# Designing a minibinder against an invasion associated locus B family protein

Target sequence: MTRLLHPLLFSLGLMLVHPAWSQNPLPASNAGNQGNPPQSQQHGDWLEVCVQQNGQTRCQAQQTLQRKTQQGAMRMLQVTVSQDAQGNLGLQLITPLGVNVASGLLLKVDEGKEYQIPFLTCLQDGCLGIHKLDAALLGAMKAGNTAKVAFRPFNQKKPLVINVSLKGFTAAIQKVE

Starting binder sequence: MDEEMKERLRRMGRRAGLDLENMVRKLSVDDVIYAADYFAQNPDVSPEQREGYRRFLEEYPEELEELARSE

The predicted pose of the binder on its target:
Amino acid sequence: MTRLLHPLLFSLGLMLVHPAWSQNPLPASNAGNQGNPPQSQQHGDWLEVCVQQNGQTRCQAQQTLQRKTQQGAMRMLQVTVSQDAQGNLGLQLITPLGVNVASGLLLKVDEGKEYQIPFLTCLQDGCLGIHKLDAALLGAMKAGNTAKVAFRPFNQKKPLVINVSLKGFTAAIQKVE
Amino acid sequence: MDEEMKERLRRMGRRAGLDLENMVRKLSVDDVIYAADYFAQNPDVSPEQREGYRRFLEEYPEELEELARSE
């Protein structure tokens, strides 16, 4: 007797292949930080988050994009802009786990230049891409309407394309840059 | 970055207890510095690795700045 289980497969995964993604901005949240409480302010679709540390204010700007699944809301992308300790401005892209790591991410603002961003690693909350936010990319994001971010789920040929609104981006990074 | 710059970064990483091969292969010097700062503060990175990234950034900041300018 090789197997008693019939392949009575629930097509459970079919619920996850909806072509229309929800690009809803998340509500403001101050959860998760230790030390001085963070102060946050929403600017259009971007959240400015600032903390006081050692008498200095440090700020970042972020947008988190989710979609509804059978298991609740799933974060599809987090975009964060922040300075490092040397004052260099950078972009962090965090995708879900279960992605094709070798293909990396693509970023394009409106109809502008395409940026190839490699995945560095996958941590508990997702897979991470990092890219310097130089004057050209920063200017494009301040002037543009949408940053398209694309990545491939594991073993899928067609990429997922996430539309990141740039509404409020310039205001959200005033204290970050 | 050229192979000499990559090897310098690899050595600096090893002195801090890190293996930077994947990062130096994929990233510019500025992006390596930014990523190291991110990992030094990330709670999902082990305390030992966070300390390694902190040492990498702090022990010879002039060498990192020189490498960034040279690229």
């Amino acid at each position: 007797m090789t197997r008693l289980l019939h392949p009575l497969l629930f097509s459970l995964g079919l619920m996850l292949v909806h072509p229309a993604w929800s690009q809803n901005p998340l509500p403001a949240s101050n959860a998760g930080n230790q030390g001085n409480p963070p102060q946050s302010q929403q600017h259009g679709d971007w959240l400015e988050v600032c903390v006081q540390q050692n008498g200095q204010t440090r700020c970042q700007a972020q947008q988190t994009l989710q979609r509804k699944t059978q298991q609740g809301a799933m974060r599809m992308l987090q975009v964060t802009v922040s300075q490092d300790a040397q004052g260099n401005l950078g972009l962090q892209l965090i995708t879900p786990l279960g992605v094709n790591v070798a293909s990396g991410l693509l970023l394009k603002v409106d109809e502008g230049k395409e940026y190839q961003i490699p995945f560095l690693t996958c941590l508990q909350d997702g897979c991470l891409g990092i890219h310097k936010l130089d004057a050209a990319l920063l200017g494009a994001m301040k002037a543009g309407n949408t940053a398209k971010v694309a990545f491939r789920p594991f073993n899928q040929k067609k990429p997922l394309v996430i539309n990141v609104s740039l509404k409020g981006f310039t205001a959200a990074i005033q204290k970050v840059e | 970055m050229d192979e000499e710059m990559k090897e310098r970064l690899r050595r600096m990483g090893r002195r801090a207890g890190l293996d930077l091969e994947n990062m130096v292969r994929k990233l510019s010097v500025d992006d390596v510095i930014y990523a190291a700062d991110y990992f030094a503060q990330n709670p999902d990175v082990s305390p030992e690795q966070r300390e390694g990234y902190r040492r990498f950034l702090e022990e010879y900041p002039e060498e990192l700045e020189e490498l960034a300018r040279s690229e």

None of these binders has been made or assayed, so all structures and outcomes are computed predictions.

## Step 1

How does p.Asp44Glu + p.Glu65Arg affect the starting binder?

Prediction: The variant ranks far higher and becomes the best design so far. In a binder loop, Asp44 only grazes target Leu123, Gln124 and Asp125. Glu44, one methylene longer, rests against Leu123 and Gln124 and hydrogen-bonds to the backbone of Gln124 and Asp125, despite the latter's negative charge. Position 65, in binder helix 5, makes no lasting contact before or after, but this step alone cannot separate the mutations.

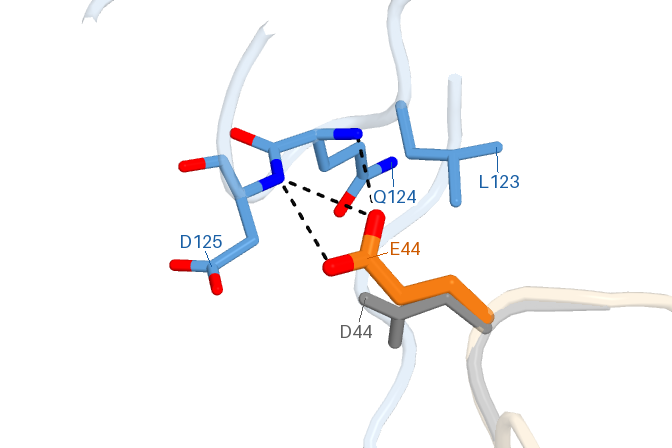
Binder p.Asp44Glu (old side chain gray, new orange) beside target Leu123, Gln124 and Asp125 (blue), with the old binder overlaid on the new pose. Dashes in these pictures mark polar contacts in a single prediction; the text counts only contacts that most of the models share.

## Step 2

What happens with p.Glu44Asp, leaving Arg65 in place?

Prediction: The design ranks lower, so Glu44 stays. The shorter aspartate loses the backbone hydrogen bonds and only brushes target Gln124 and Asp125. This isolates a benefit of Glu44, and since both residues are acidic, reach is the likely reason.

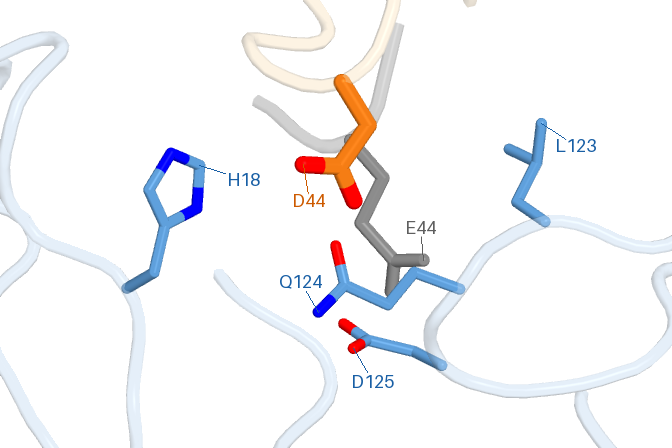
Binder p.Glu44Asp near target Leu123, Gln124 and Asp125.

## Step 3

What does p.Asn42Met do in the same binder loop?

Prediction: Binding is much less likely, by the model. Methionine leans on target Leu123, which asparagine hardly reaches, but binder Glu44 loses its packing against Leu123 and Gln124 and its bond to the Gln124 backbone. The new contact may displace more valuable ones.

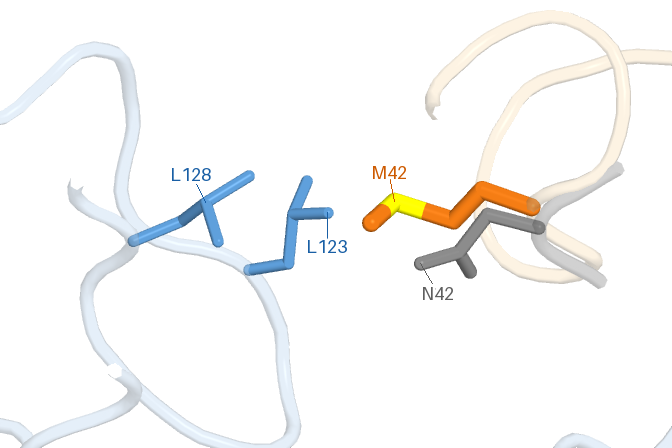
Binder p.Asn42Met with target Leu123 and Leu128.

## Step 4

How does p.Tyr34Asn + p.Phe39Tyr, in binder helix 3, fare?

Prediction: It ranks far lower, and the binder cannot be placed reliably. In the best design so far, Tyr34 hydrogen-bonds to target Ser82, Gly90 and Gln92 and lies against Asp84 and Ile130, while Phe39 covers target Leu120, Thr121 and Leu128. Removing one ring or adding a hydroxyl beside a largely nonpolar patch could each be costly.

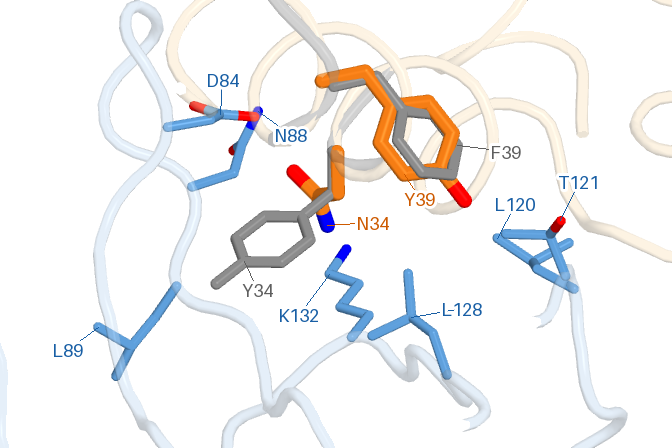
Binder p.Tyr34Asn + p.Phe39Tyr, overlaid on the earlier pose, with target Asp84, Leu120, Thr121 and Leu128.

## Step 5

What follows from p.Lys26Glu + p.Arg50Tyr?

Prediction: The variant is predicted to bind much worse, with no dependable pose. Lys26, in binder helix 2, had rested on target Pro118 and hydrogen-bonded to the Phe119 backbone; Arg50, in helix 4, had no stable target contact. Glutamate cannot replace lysine as a hydrogen-bond donor, a plausible cause, although neither mutation is tried alone.

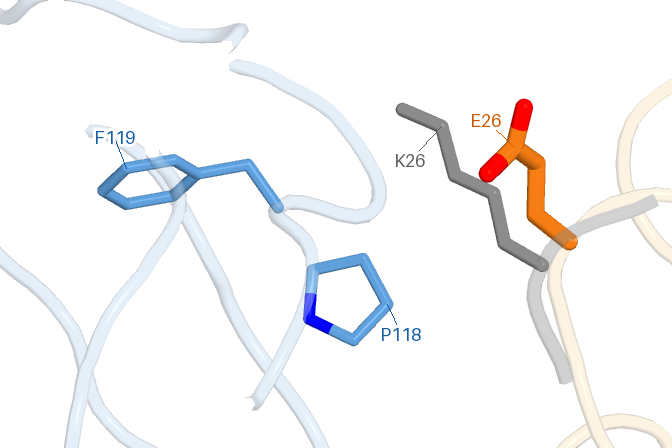
Binder p.Lys26Glu beside target Pro118 and Phe119.

## Step 6

Where does the loop mutation p.Pro43Ser rank?

Prediction: It ranks far lower, and its placement is uncertain. Binder Pro43 has no consistent target contact, so contacts do not explain this. Proline restricts backbone motion and may help position neighboring Glu44.

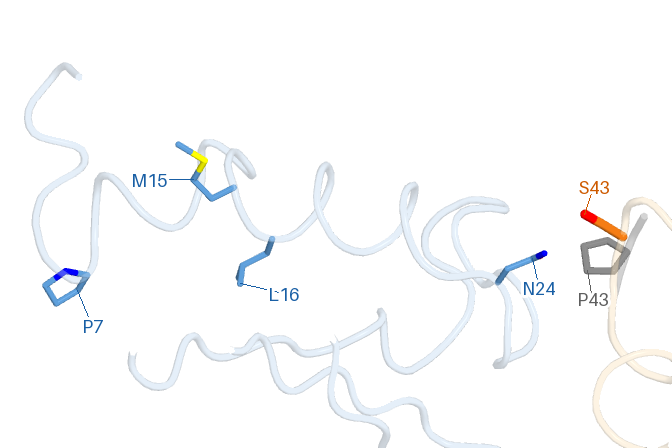
Binder p.Pro43Ser with target Pro7, Met15, Leu16 and Asn24.

## Step 7

What is the effect of p.Ala35Glu in helix 3?

Prediction: By the model, this variant is far less likely to bind, and no reliable complex emerges. Binder Ala35 sits just within reach of target Leu120 and Ile130. Glutamate probably brings too much bulk to that space, along with a charge that suits neither nonpolar neighbor.

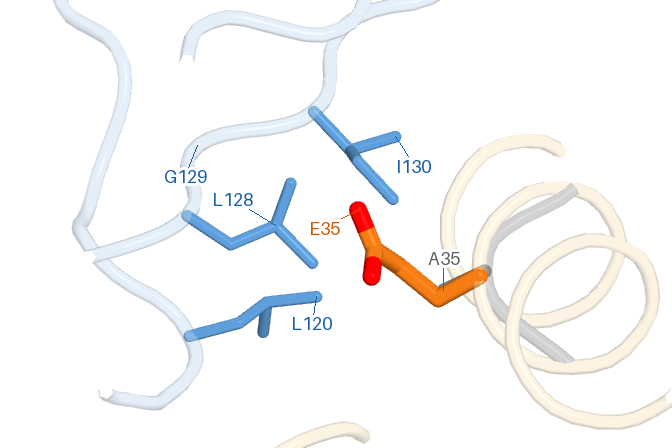
Binder p.Ala35Glu, overlaid on the earlier pose, near target Leu120, Leu128 and Ile130.

## Step 8

How does the design respond to p.Asp37Glu?

Prediction: Predicted binding is much worse, with no trustworthy pose. Asp37, in binder helix 3, had touched target Asp84 and hydrogen-bonded to the Ala85 backbone. The charge is unchanged, which suggests that the extra length fits poorly here.

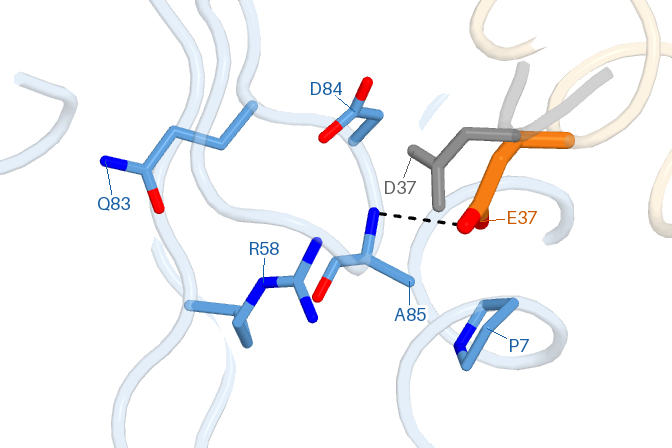
Binder p.Asp37Glu near target Arg58, Gln83, Asp84 and Ala85.

## Step 9

What comes of p.Asp37Ser + p.Tyr38Trp?

Prediction: The pair ranks far lower. Binder Ser37 keeps the bond to the target Ala85 backbone. Trp38, like tyrosine, meets target Gln92 and Leu128, but trades Ile130 for Leu123. The binder shifts, gaining contacts with target Ala85 and Gln86, while its Tyr34 loses the bond to the Ser82 backbone and its Phe39 leaves Leu128. The larger ring may drive the shift, but either mutation could be responsible.

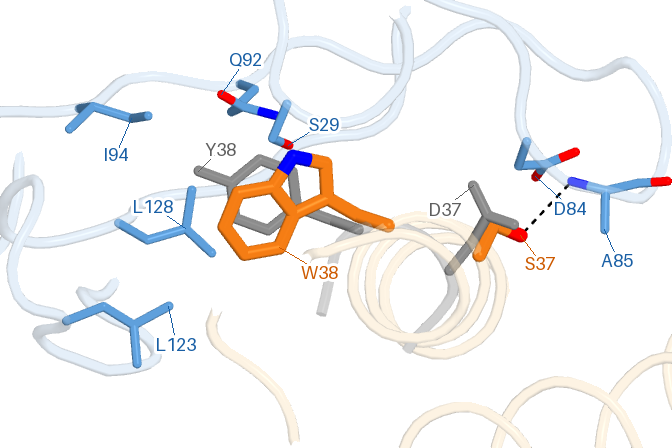
Binder p.Asp37Ser + p.Tyr38Trp with target Asp84, Ala85, Gln92, Leu123 and Leu128.

## Step 10

How does p.Leu27Val + p.Leu57Ala compare with the best design so far?

Prediction: It is predicted to bind far worse. Val27, in a binder loop, retains target Leu120 and adds Pro118, yet binder Asn22 loses its bond to the Leu120 backbone and Phe39 loses its packing there. Position 57, in helix 4, only skims target Gln86 either way. Altered packing around Leu120 or within the binder could explain the drop.

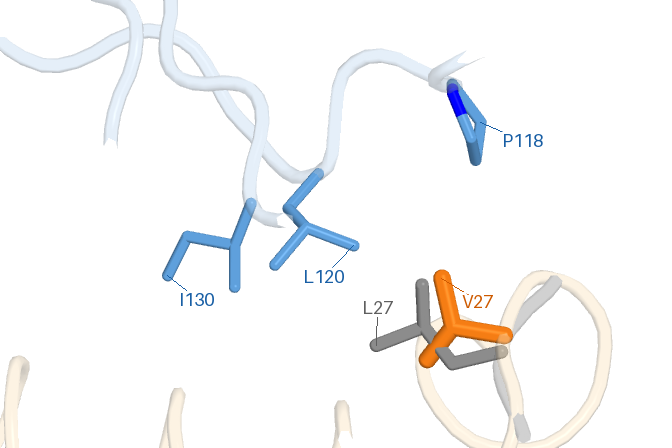
Binder p.Leu27Val beside target Pro118, Leu120 and Ile130.

## Step 11

What does p.Met23Phe + p.Pro47Gln change?

Prediction: The design ranks lower. Phe23, in binder helix 2, reaches target Leu120, whereas methionine had no persistent contact. Position 47, in helix 4, has none with either residue. The contacts leave the decline unexplained, and the two effects cannot be separated.

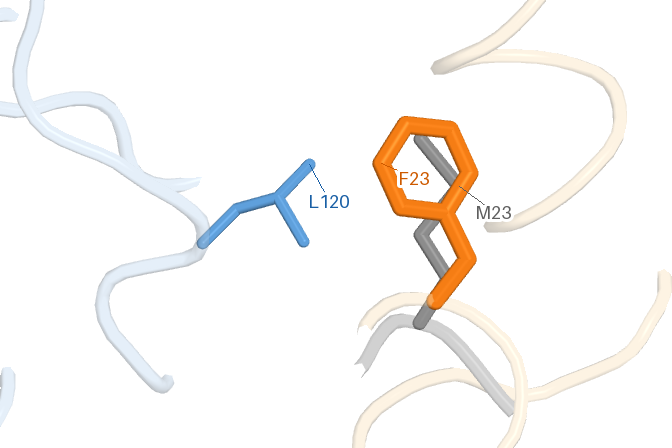
Binder p.Met23Phe beside target Leu120.

## Step 12

What results from p.Leu27Glu?

Prediction: The model makes binding much less likely. Glutamate still touches target Leu120, but binder Asn22 loses its backbone bond there, Lys26 leaves target Pro118, and Tyr38 leaves target Ile130. New contacts with target Ala85 and Gln86 do not compensate. This nonpolar patch seems to prefer leucine's shape and lack of charge.

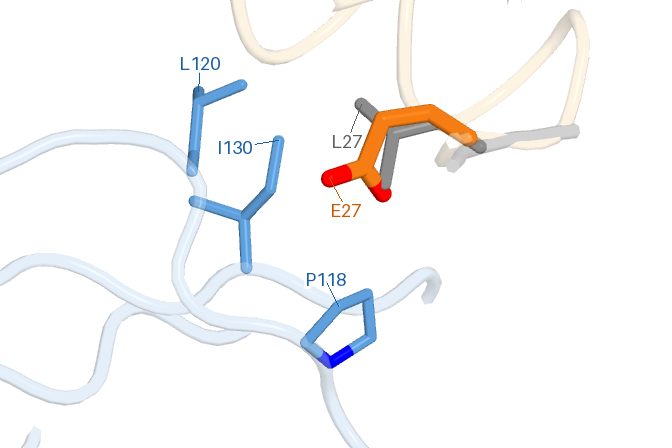
Binder p.Leu27Glu with target Pro118, Leu120 and Ile130.

## Step 13

How does p.Tyr34Phe, which removes a hydroxyl, fare?

Prediction: It is predicted to bind worse. The ring still lies against target Asp84, Gly90, Gln92 and Ile130, but the hydrogen bonds to Ser82, Gly90 and Gln92 disappear. They apparently outweigh the gains elsewhere, which include a salt bridge from binder Asp37 to target Arg58.

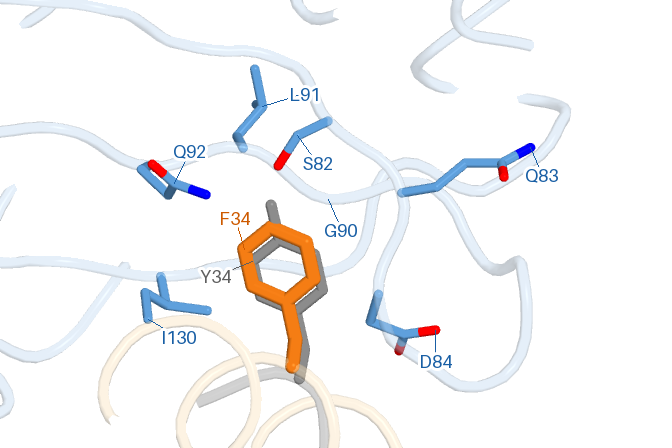
Binder p.Tyr34Phe among target Ser82, Asp84, Gly90, Gln92 and Ile130.

## Step 14

Where does p.Glu44Ser place the design?

Prediction: It ranks lower. Serine touches target Leu123 but makes no bonds to the Gln124 and Asp125 backbone, and added packing at target Ala85 and Gln86 does not make up the difference. As with aspartate, reach seems to be lacking, and it appears to matter more than relieving repulsion from Asp125.

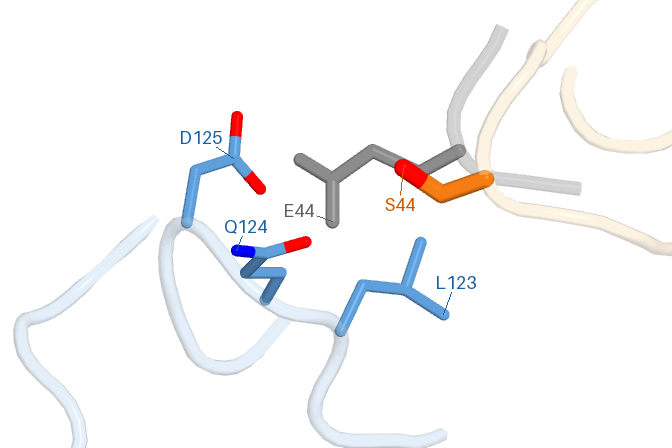
Binder p.Glu44Ser near target Leu123, Gln124 and Asp125.

## Step 15

What does p.Asp31Glu do in helix 3?

Prediction: The variant ranks far higher and is carried forward as the best design so far. Glu31 preserves the contact with target His131 and the bond to the Lys132 backbone, and now also packs against Lys132. Binder Asp30 gives up its packing on that lysine but keeps the salt bridge, and Asp37 loses its bond to target Ala85. The longer acid may fit better alongside the positive lysine, though these modest changes only partly explain so large a gain.

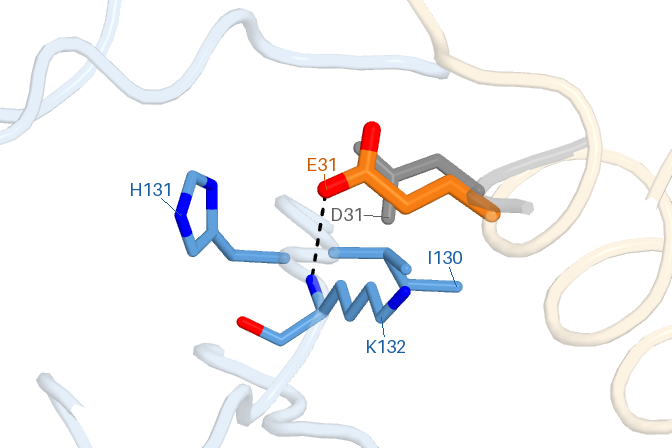
Binder p.Asp31Glu beside target Ile130, His131 and Lys132.

## Step 16

What happens with p.Ala35Leu?

Prediction: Binding is far less likely, by the model, and the pose becomes unreliable. Leucine is chemically suited to target Leu120 and Ile130, which alanine only just reaches. Since glutamate also fares poorly here, limited room is the simplest inference.

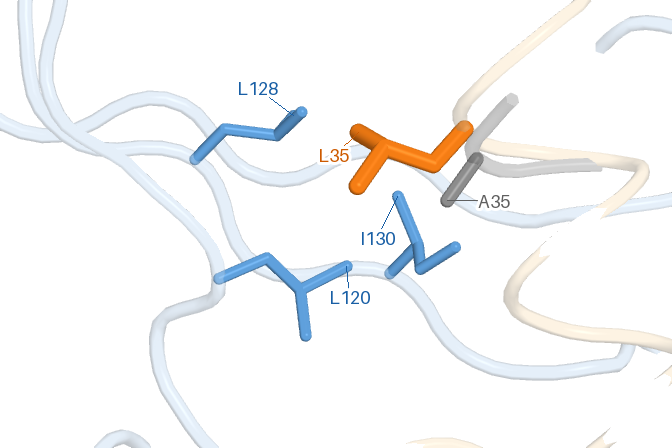
Binder p.Ala35Leu, overlaid on the earlier pose, with target Leu120, Leu128 and Ile130.

## What this target wants from a binder

The best design overall carries p.Asp31Glu + p.Asp44Glu + p.Glu65Arg. It ranks far higher than the start, and its interface is predicted with confidence.

Final binder sequence: MDEEMKERLRRMGRRAGLDLENMVRKLSVDEVIYAADYFAQNPEVSPEQREGYRRFLEEYPEELRELARSE

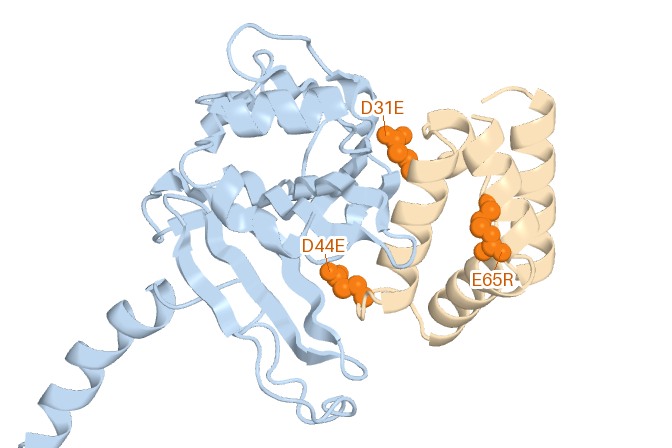
The final complex, with the target pale blue, the binder pale orange and side chains that differ from the start as orange spheres.

The predictions favor aromatic residues on binder helix 3 facing the target's strands. Tyr34 supplies both a ring and a hydroxyl at target Ser82, Gly90 and Gln92. Tyr38 and Phe39 cover the patch around target Leu128, although neither is mutated alone. Binder Asn22, Lys26 and nonpolar Leu27 hold the target stretch from Pro118 to Leu120.

Around this core, the predictions favor side chains of matched length: glutamate at binder position 31 for target His131 and Lys132, beside the Asp30 salt bridge; glutamate at 44 for the target Gln124 and Asp125 backbone; and the shorter aspartate at 37. They disfavor bulk at binder position 35, an acid at 27, methionine at 42 and serine in place of Pro43, as well as new contacts that come at the expense of the hydrogen bonds made by Asn22, Tyr34 or Glu44.